# Mutations at the interface between a minibinder and SixA

An arginine in a loop offered a positive charge to a binding site otherwise built largely on helices, with leucine and alanine among their side chains. The site belonged to the target, the putative phosphohistidine phosphatase SixA from Glaciecola. All structures and binding effects described here were computed, not measured.

Target sequence: MSIGNQKFGFFIISVGLCMAFFTSAQEPLNAKDVENRKGNLVFLVRHFEKQSPNTQSKHTKDPELTERGLARAQALAAFLAEKNITSVFSTNYKRTLQTASPTAEQYGINITFYNPSDMAEFALQLTALAGAGNGNILVVGHSNTTPQLLKLLGGPDKVLSEDDYGDVFYLSLFGTEKTVANSFQHVMIE

Starting binder, 63 residues: QRLSVREVLAMMTEEELERYLRAVEEVYREALEATGDPNDPYVKSLARLIQELREYLEELRRQ

Co-folded model of the target and the binder:
Amino acid sequence: MSIGNQKFGFFIISVGLCMAFFTSAQEPLNAKDVENRKGNLVFLVRHFEKQSPNTQSKHTKDPELTERGLARAQALAAFLAEKNITSVFSTNYKRTLQTASPTAEQYGINITFYNPSDMAEFALQLTALAGAGNGNILVVGHSNTTPQLLKLLGGPDKVLSEDDYGDVFYLSLFGTEKTVANSFQHVMIE
Amino acid sequence: QRLSVREVLAMMTEEELERYLRAVEEVYREALEATGDPNDPYVKSLARLIQELREYLEELRRQ
């Protein structure tokens, strides 16, 4: 009987179909996908202490972190070590990249740049990623953009002065919490 | 690839869209106050997004 040969071809097709689903699925969610959204966390951090113009070389348009700022960046990575970070976003400044780098290196992932001129649309892309992605998200920004992004994600109003360092805000957009406000957390990184 | 705005809005419930619209409206007011310029590119991008959100919500409510 040649029936066994036909089933062999069916088995091969089934394997290929599974692999295609894992590698190519970037389709928009629909109503039933809304019910299946994941509860990934978004961590929002302002860059840590930066060097002042008085303590740097003459090319200081893009200051680096201080020794204190670098220590806080390591402490942030330690805090996030068991938080399943799969995406790291930063603006393209030395201070924000240096704040993000220990976490990105710890997880072996690249830092993705975002444009602070598109914060509302960036918030939508983070919303999609938090609902459909495979882990938690770190976003490093600035004293004005970090509170703005927090609000856009449905978190509370926060104000960061230029002297406020070490704040970590995080929330789940679609977790088991009844509202985003119930998921909001705020910790300080020493 | 980046999703379009409408593709992302389709992922959100009506309640989530209403909450997001309120947040964008507040960010818009803050940006307009800070710049003093309704023609600022960022202010204009927020205004366009608000219009798109309102139109999308109106479409949902008609269904």

That arginine, target R37, formed a salt bridge with binder E16 and a hydrogen bond with the backbone of binder M11. The binder's first helix lay against target L124 and A128, its second against target K151 and L152, and its third against target S117 and A120. Each step mutated the current lead, initially this design, which stayed in place unless a replacement is stated.

## Step 1: A to G at position 10 and E to A at position 16

Predicted affinity fell sharply. Binder A10 had grazed target L29 and V34, and binder E16 had paired with target R37, but the variant could not be placed reliably. Either the missing charge or a helix loosened by glycine could have contributed.

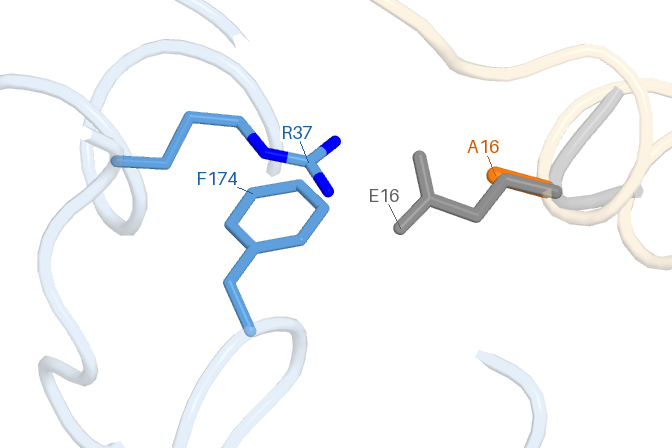
E to A at position 16, overlaid on the earlier pose, with the old side chain gray, the new one orange and target R37 and F174 blue. Only one of the repeated predictions is pictured each time, with dashes for its possible hydrogen bonds; some don't hold up in repeat predictions, and the text doesn't count them.

## Step 2: S to G at position 45 and L to I at position 49

This pair was computed to be strongly favorable, and the variant became the current lead. Position 45 gave up a marginal contact with target S117, while binder I49 kept the leucine's contact with target A120 and added E121. The binder shifted, separating its V5 from target L124 and its A23 from target K151. The reshaped third helix may have seated better, although neither mutation was tested alone.

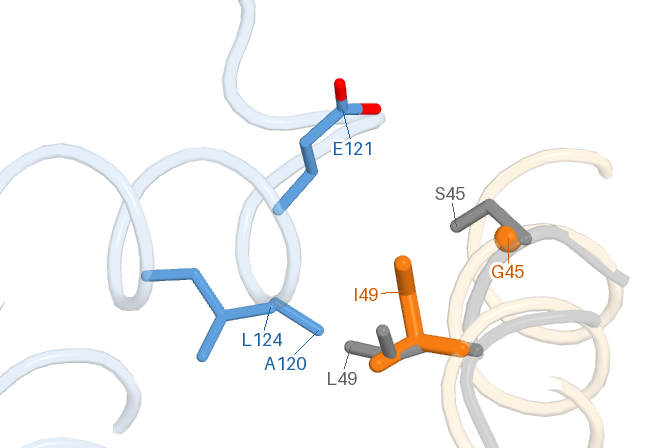
L to I at position 49 and S to G at position 45 near target A120, E121 and L124, with the old binder overlaid on the new pose.

## Step 3: R to T at position 2 and T to S at position 13

By the model, this variant was less likely to bind. Threonine lost binder R2's salt bridge to target E121 and its packing against target Q125, whereas binder S13 still met target V34. New contacts from binder R19 and R22 to target E177 evidently did not compensate. The cost could not be assigned to either mutation.

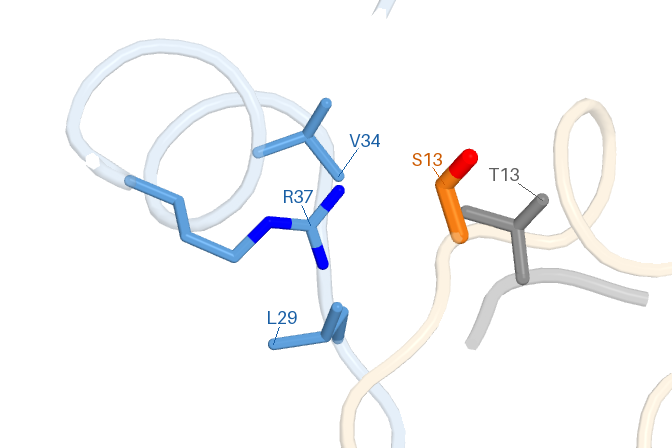
T to S at position 13, with target L29, V34 and R37.

## Step 4: E to V at position 7

Predicted affinity was essentially unchanged. The glutamate had only brushed target F22, and valine found no lasting partner, suggesting a peripheral position. Binder E15, E16 and R19 gained contacts with target T176, G175 and L173, respectively, without evident benefit.

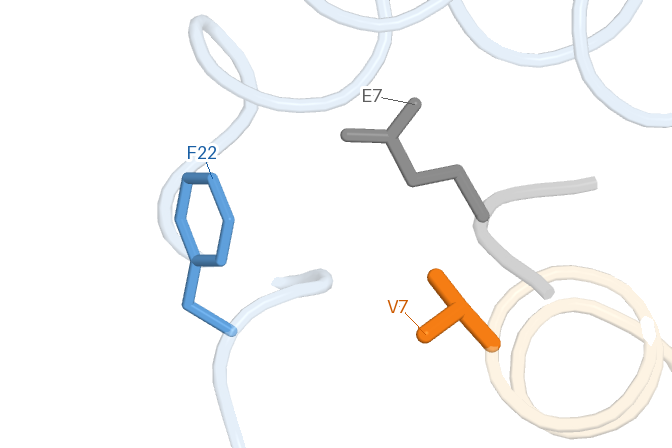
E to V at position 7, with target F22.

## Step 5: E to I at position 59

The mutation was computed to be neutral. Isoleucine rested against target Q26, where glutamate had made no persistent contact, and the additional contacts of step 4 reappeared. Touching more of the target was apparently not enough.

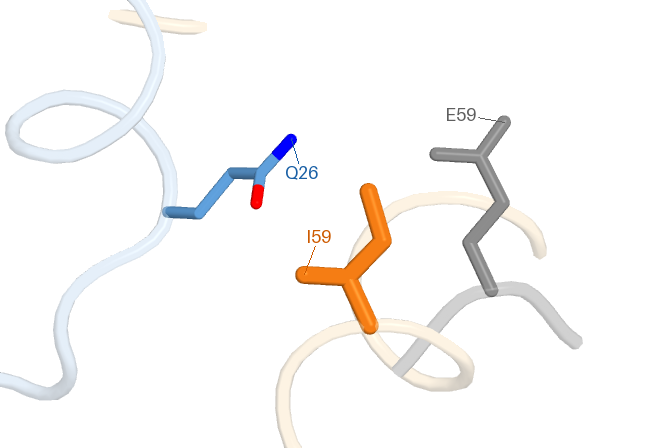
E to I at position 59, with target Q26.

## Step 6: M to Y at position 12

A large fall in predicted affinity followed. Methionine had lain against target T127. Tyrosine packed against target L124 and T127, hydrogen bonding to both, the former through its backbone. The pose moved, however, suggesting that the rigid ring fitted only by displacing the binder.

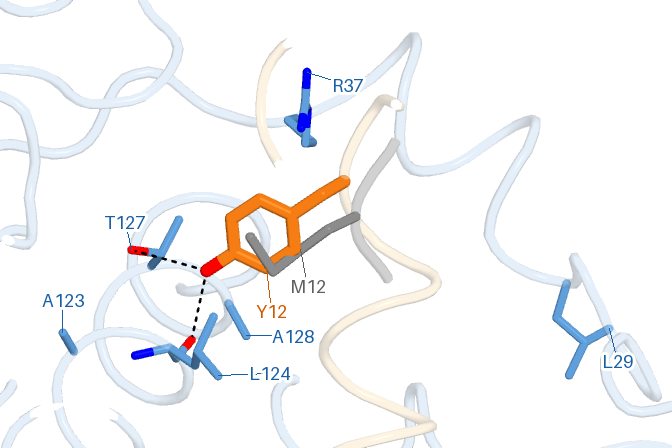
M to Y at position 12, with target R37, L124, T127 and A128.

## Step 7: V to L at position 27

Predicted affinity rose, and the mutation joined the current lead. Leucine retained valine's contacts with target K151 and L152 and also reached Q148. Binder M12 gained target L124, and binder R19 met target G154 and hydrogen bonded to the backbone of target L152. The longer side chain probably improved packing enough to outweigh a lost salt bridge between binder E30 and target K151.

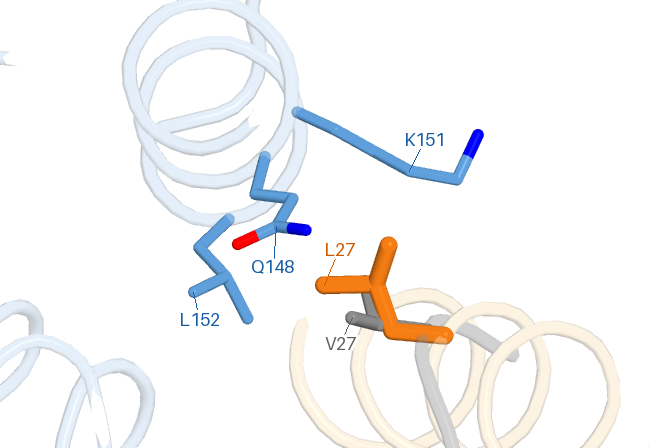
V to L at position 27, with target Q148, K151 and L152.

## Step 8: R to Y at position 2

The model found this variant about as likely to bind as the current lead. Arginine's salt bridge to target E121 and packing against Q125 gave way to glancing contacts with target T112 and Q125, and binder M11 left target L29. The salt bridge therefore seemed dispensable.

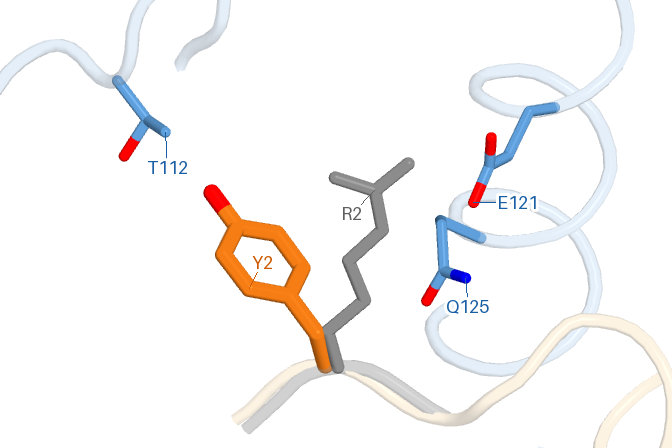
R to Y at position 2, with target T112, E121 and Q125.

## Step 9: L to F at position 27

Phenylalanine was computed to be strongly unfavorable. It met target Q148, K151 and L152, as leucine had, but the binder moved. Binder V5 lost target E121, binder M12 lost target L124, and binder M11 exchanged target L29 for G131. The site appeared to reward more reach than valine provided while lacking room for an aromatic ring.

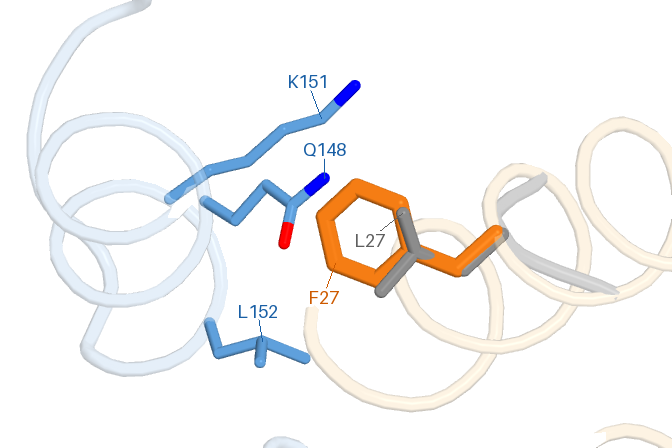
L to F at position 27 near target Q148, K151 and L152, with the old binder overlaid on the new pose.

## Step 10: M to F at position 11 and I to N at position 49

Predicted affinity fell steeply. Binder F11 kept target L29 and the backbone hydrogen bond to target R37 but lost target A128. Binder N49 abandoned isoleucine's packing against target A120, E121 and L124, and the pose changed, costing contacts at binder V5, R19 and Y20. A polar amide probably suited this largely nonpolar patch poorly, though the ring at position 11 may also have mattered.

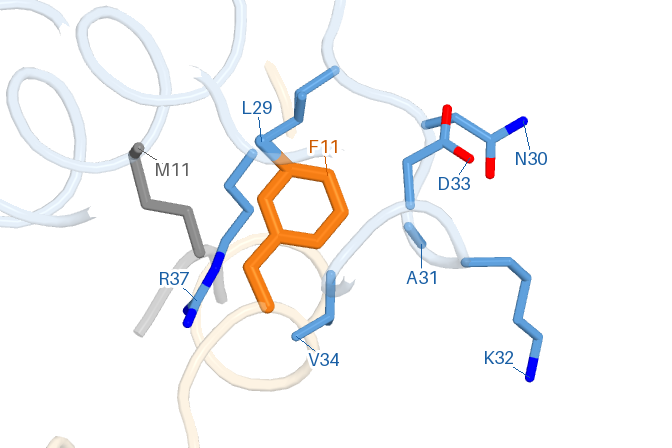
M to F at position 11, with target residues including L29, V34 and R37.

## Step 11: R to Q at position 2

Predicted affinity held steady. Glutamine lost the salt bridge to target E121 and only skimmed target Q125. As in step 8, the arginine seemed to add little, perhaps because water competes well for exposed charges.

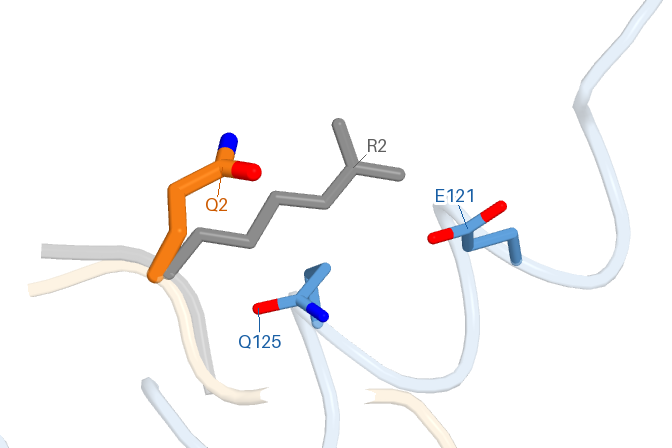
R to Q at position 2, with target E121 and Q125.

## Step 12: E to A at position 16

On its own, this mutation made binding far less likely, by the model. Alanine could not pair with target R37 and merely grazed target V180. As the pose shifted, binder L3 lost its backbone hydrogen bond to target Q125, and binder V5 and M11 left target E121 and L29. The salt bridge thus appeared to hold the wider interface in register.

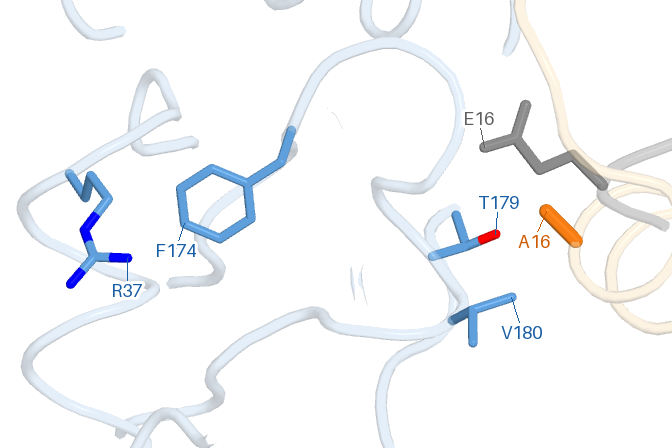
E to A at position 16, with target R37, F174, T179 and V180.

## Step 13: S to T at position 4

The computed effect was negligible. Serine and threonine both made only faint contact with target Q125, so the added methyl group probably had little to engage.

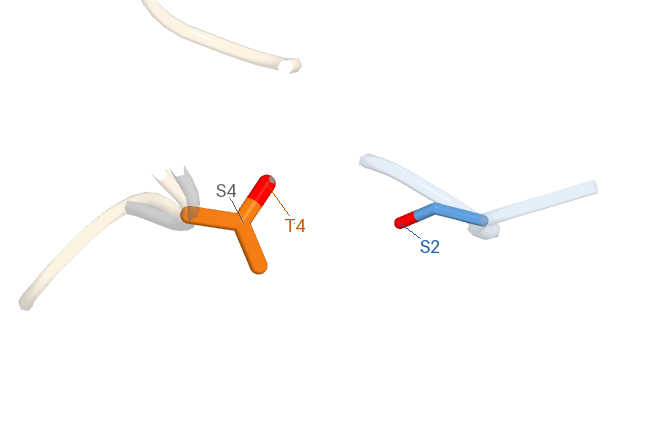
S to T at position 4, with target S2 and the old binder overlaid on the new pose.

## Step 14: R to E at position 19 and Y to E at position 42

Together these mutations were computed to be highly unfavorable. Position 19 lost its hydrogen bonds to the backbone of target K151 and L152 and its contact with G154. Position 42 traded packing against target S117 and Q148, and a hydrogen bond to the latter, for a salt bridge with target K151. The binder moved, shedding contacts at its M11, M12 and Y20. Glutamate can neither donate hydrogen bonds like arginine nor cover a surface like tyrosine, so either mutation could have been responsible.

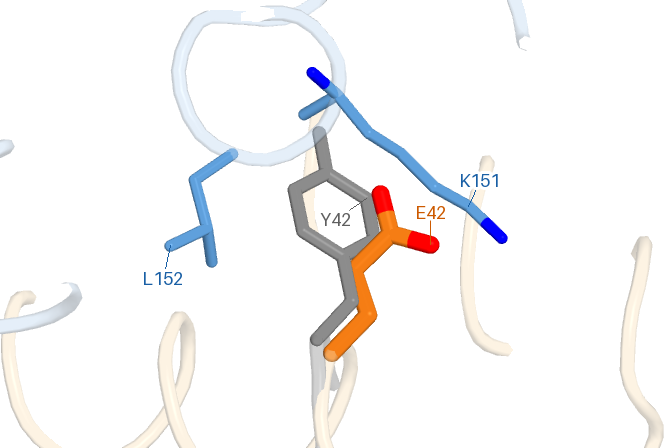
Y to E at position 42 near target K151 and L152, with the old binder overlaid on the new pose.

## Step 15: E to Q at position 26 and R to Y at position 48

Predicted affinity scarcely moved. Binder Q26 replaced a salt bridge to target K151 with a hydrogen bond and packing, and removed a negative charge near target D157. Binder Y48 hardly reached target E121, the arginine's salt-bridge partner. Relieved repulsion may have offset the losses, or these bridges may have mattered little.

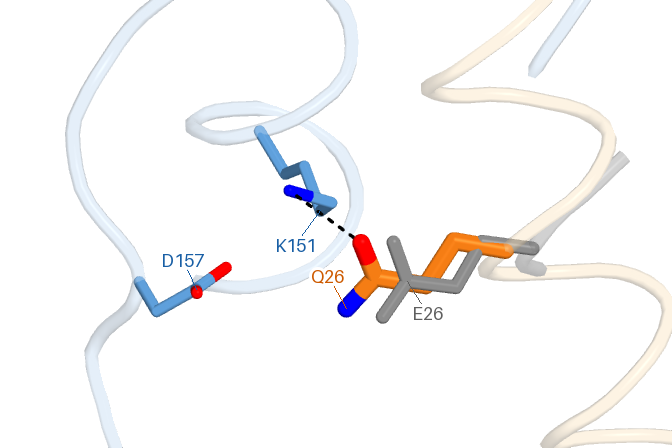
E to Q at position 26, with target K151 and D157.

## Step 16: E to P at position 16

By the model, proline left the design much less likely to bind. It lay against target T179, and target R37 lost both the salt bridge and its hydrogen bond to the backbone of binder M11. In the altered pose, binder Y42 gained target M119, but binder M11 and M12 left target L29 and L124. As with alanine, the missing charge was a likely cause, possibly compounded by helix distortion.

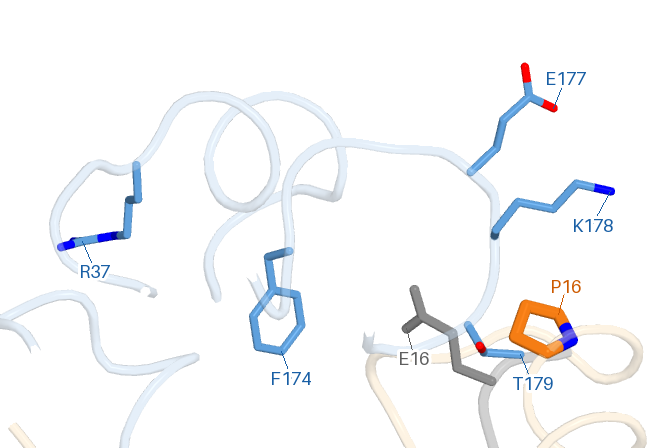
E to P at position 16, with target residues including R37, F174 and T179.

## Step 17: M to Y at position 12

Repeated with binder L27 in place, this mutation again caused a large fall in predicted affinity. Tyrosine preserved packing against target L124 and T127 and hydrogen bonded to the latter, but the pose shifted. Binder E30 regained target K151, while binder R19 lost target L152 and G154, and binder A23 lost target K151. The ring's bulk seemed to cost more than its hydroxyl returned.

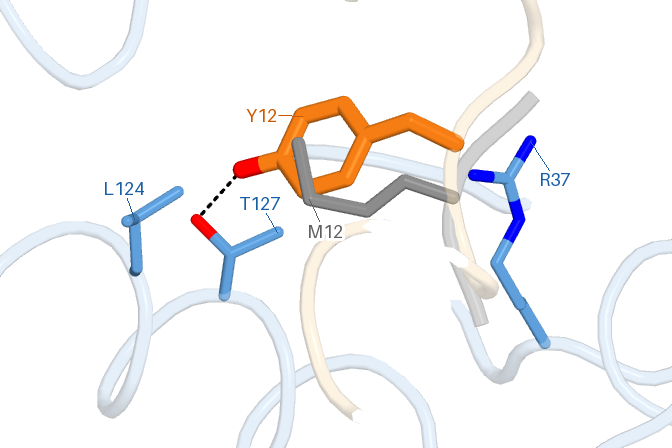
M to Y at position 12, with target R37, L124 and T127.

## The final design and the preferences of the site

The best design came from step 7 and carried V to L at position 27, S to G at position 45 and L to I at position 49. Its predicted affinity was far above that of the start, and its interface was modelled with confidence.

Final sequence: QRLSVREVLAMMTEEELERYLRAVEELYREALEATGDPNDPYVKGLARIIQELREYLEELRRQ

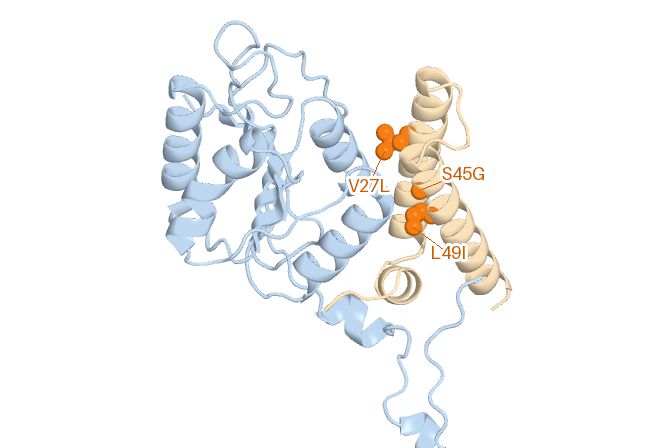
The final complex, with the target pale blue, the binder pale orange and side chains that differ from the start as orange spheres.

The predictions favored nonpolar side chains of moderate size against the target's helices: leucine at binder position 27 against target Q148, K151 and L152, methionine at 12 against target L124 and T127, and isoleucine at 49, introduced with glycine at 45, against target A120, E121 and L124. They also strongly favored glutamate at 16, opposite target R37.

Binder M11, R19 and Y42 appeared worth retaining, although each was changed only alongside another residue, and the well-packed binder Y20 was never varied. Positions 2, 4, 7 and 59 tolerated the single mutations tried, as did 26 and 48 in combination. The predictions argued against aromatic rings at 12 or 27, against removing the acid at 16, and against accepting a new local contact at the expense of packing across the rest of the interface.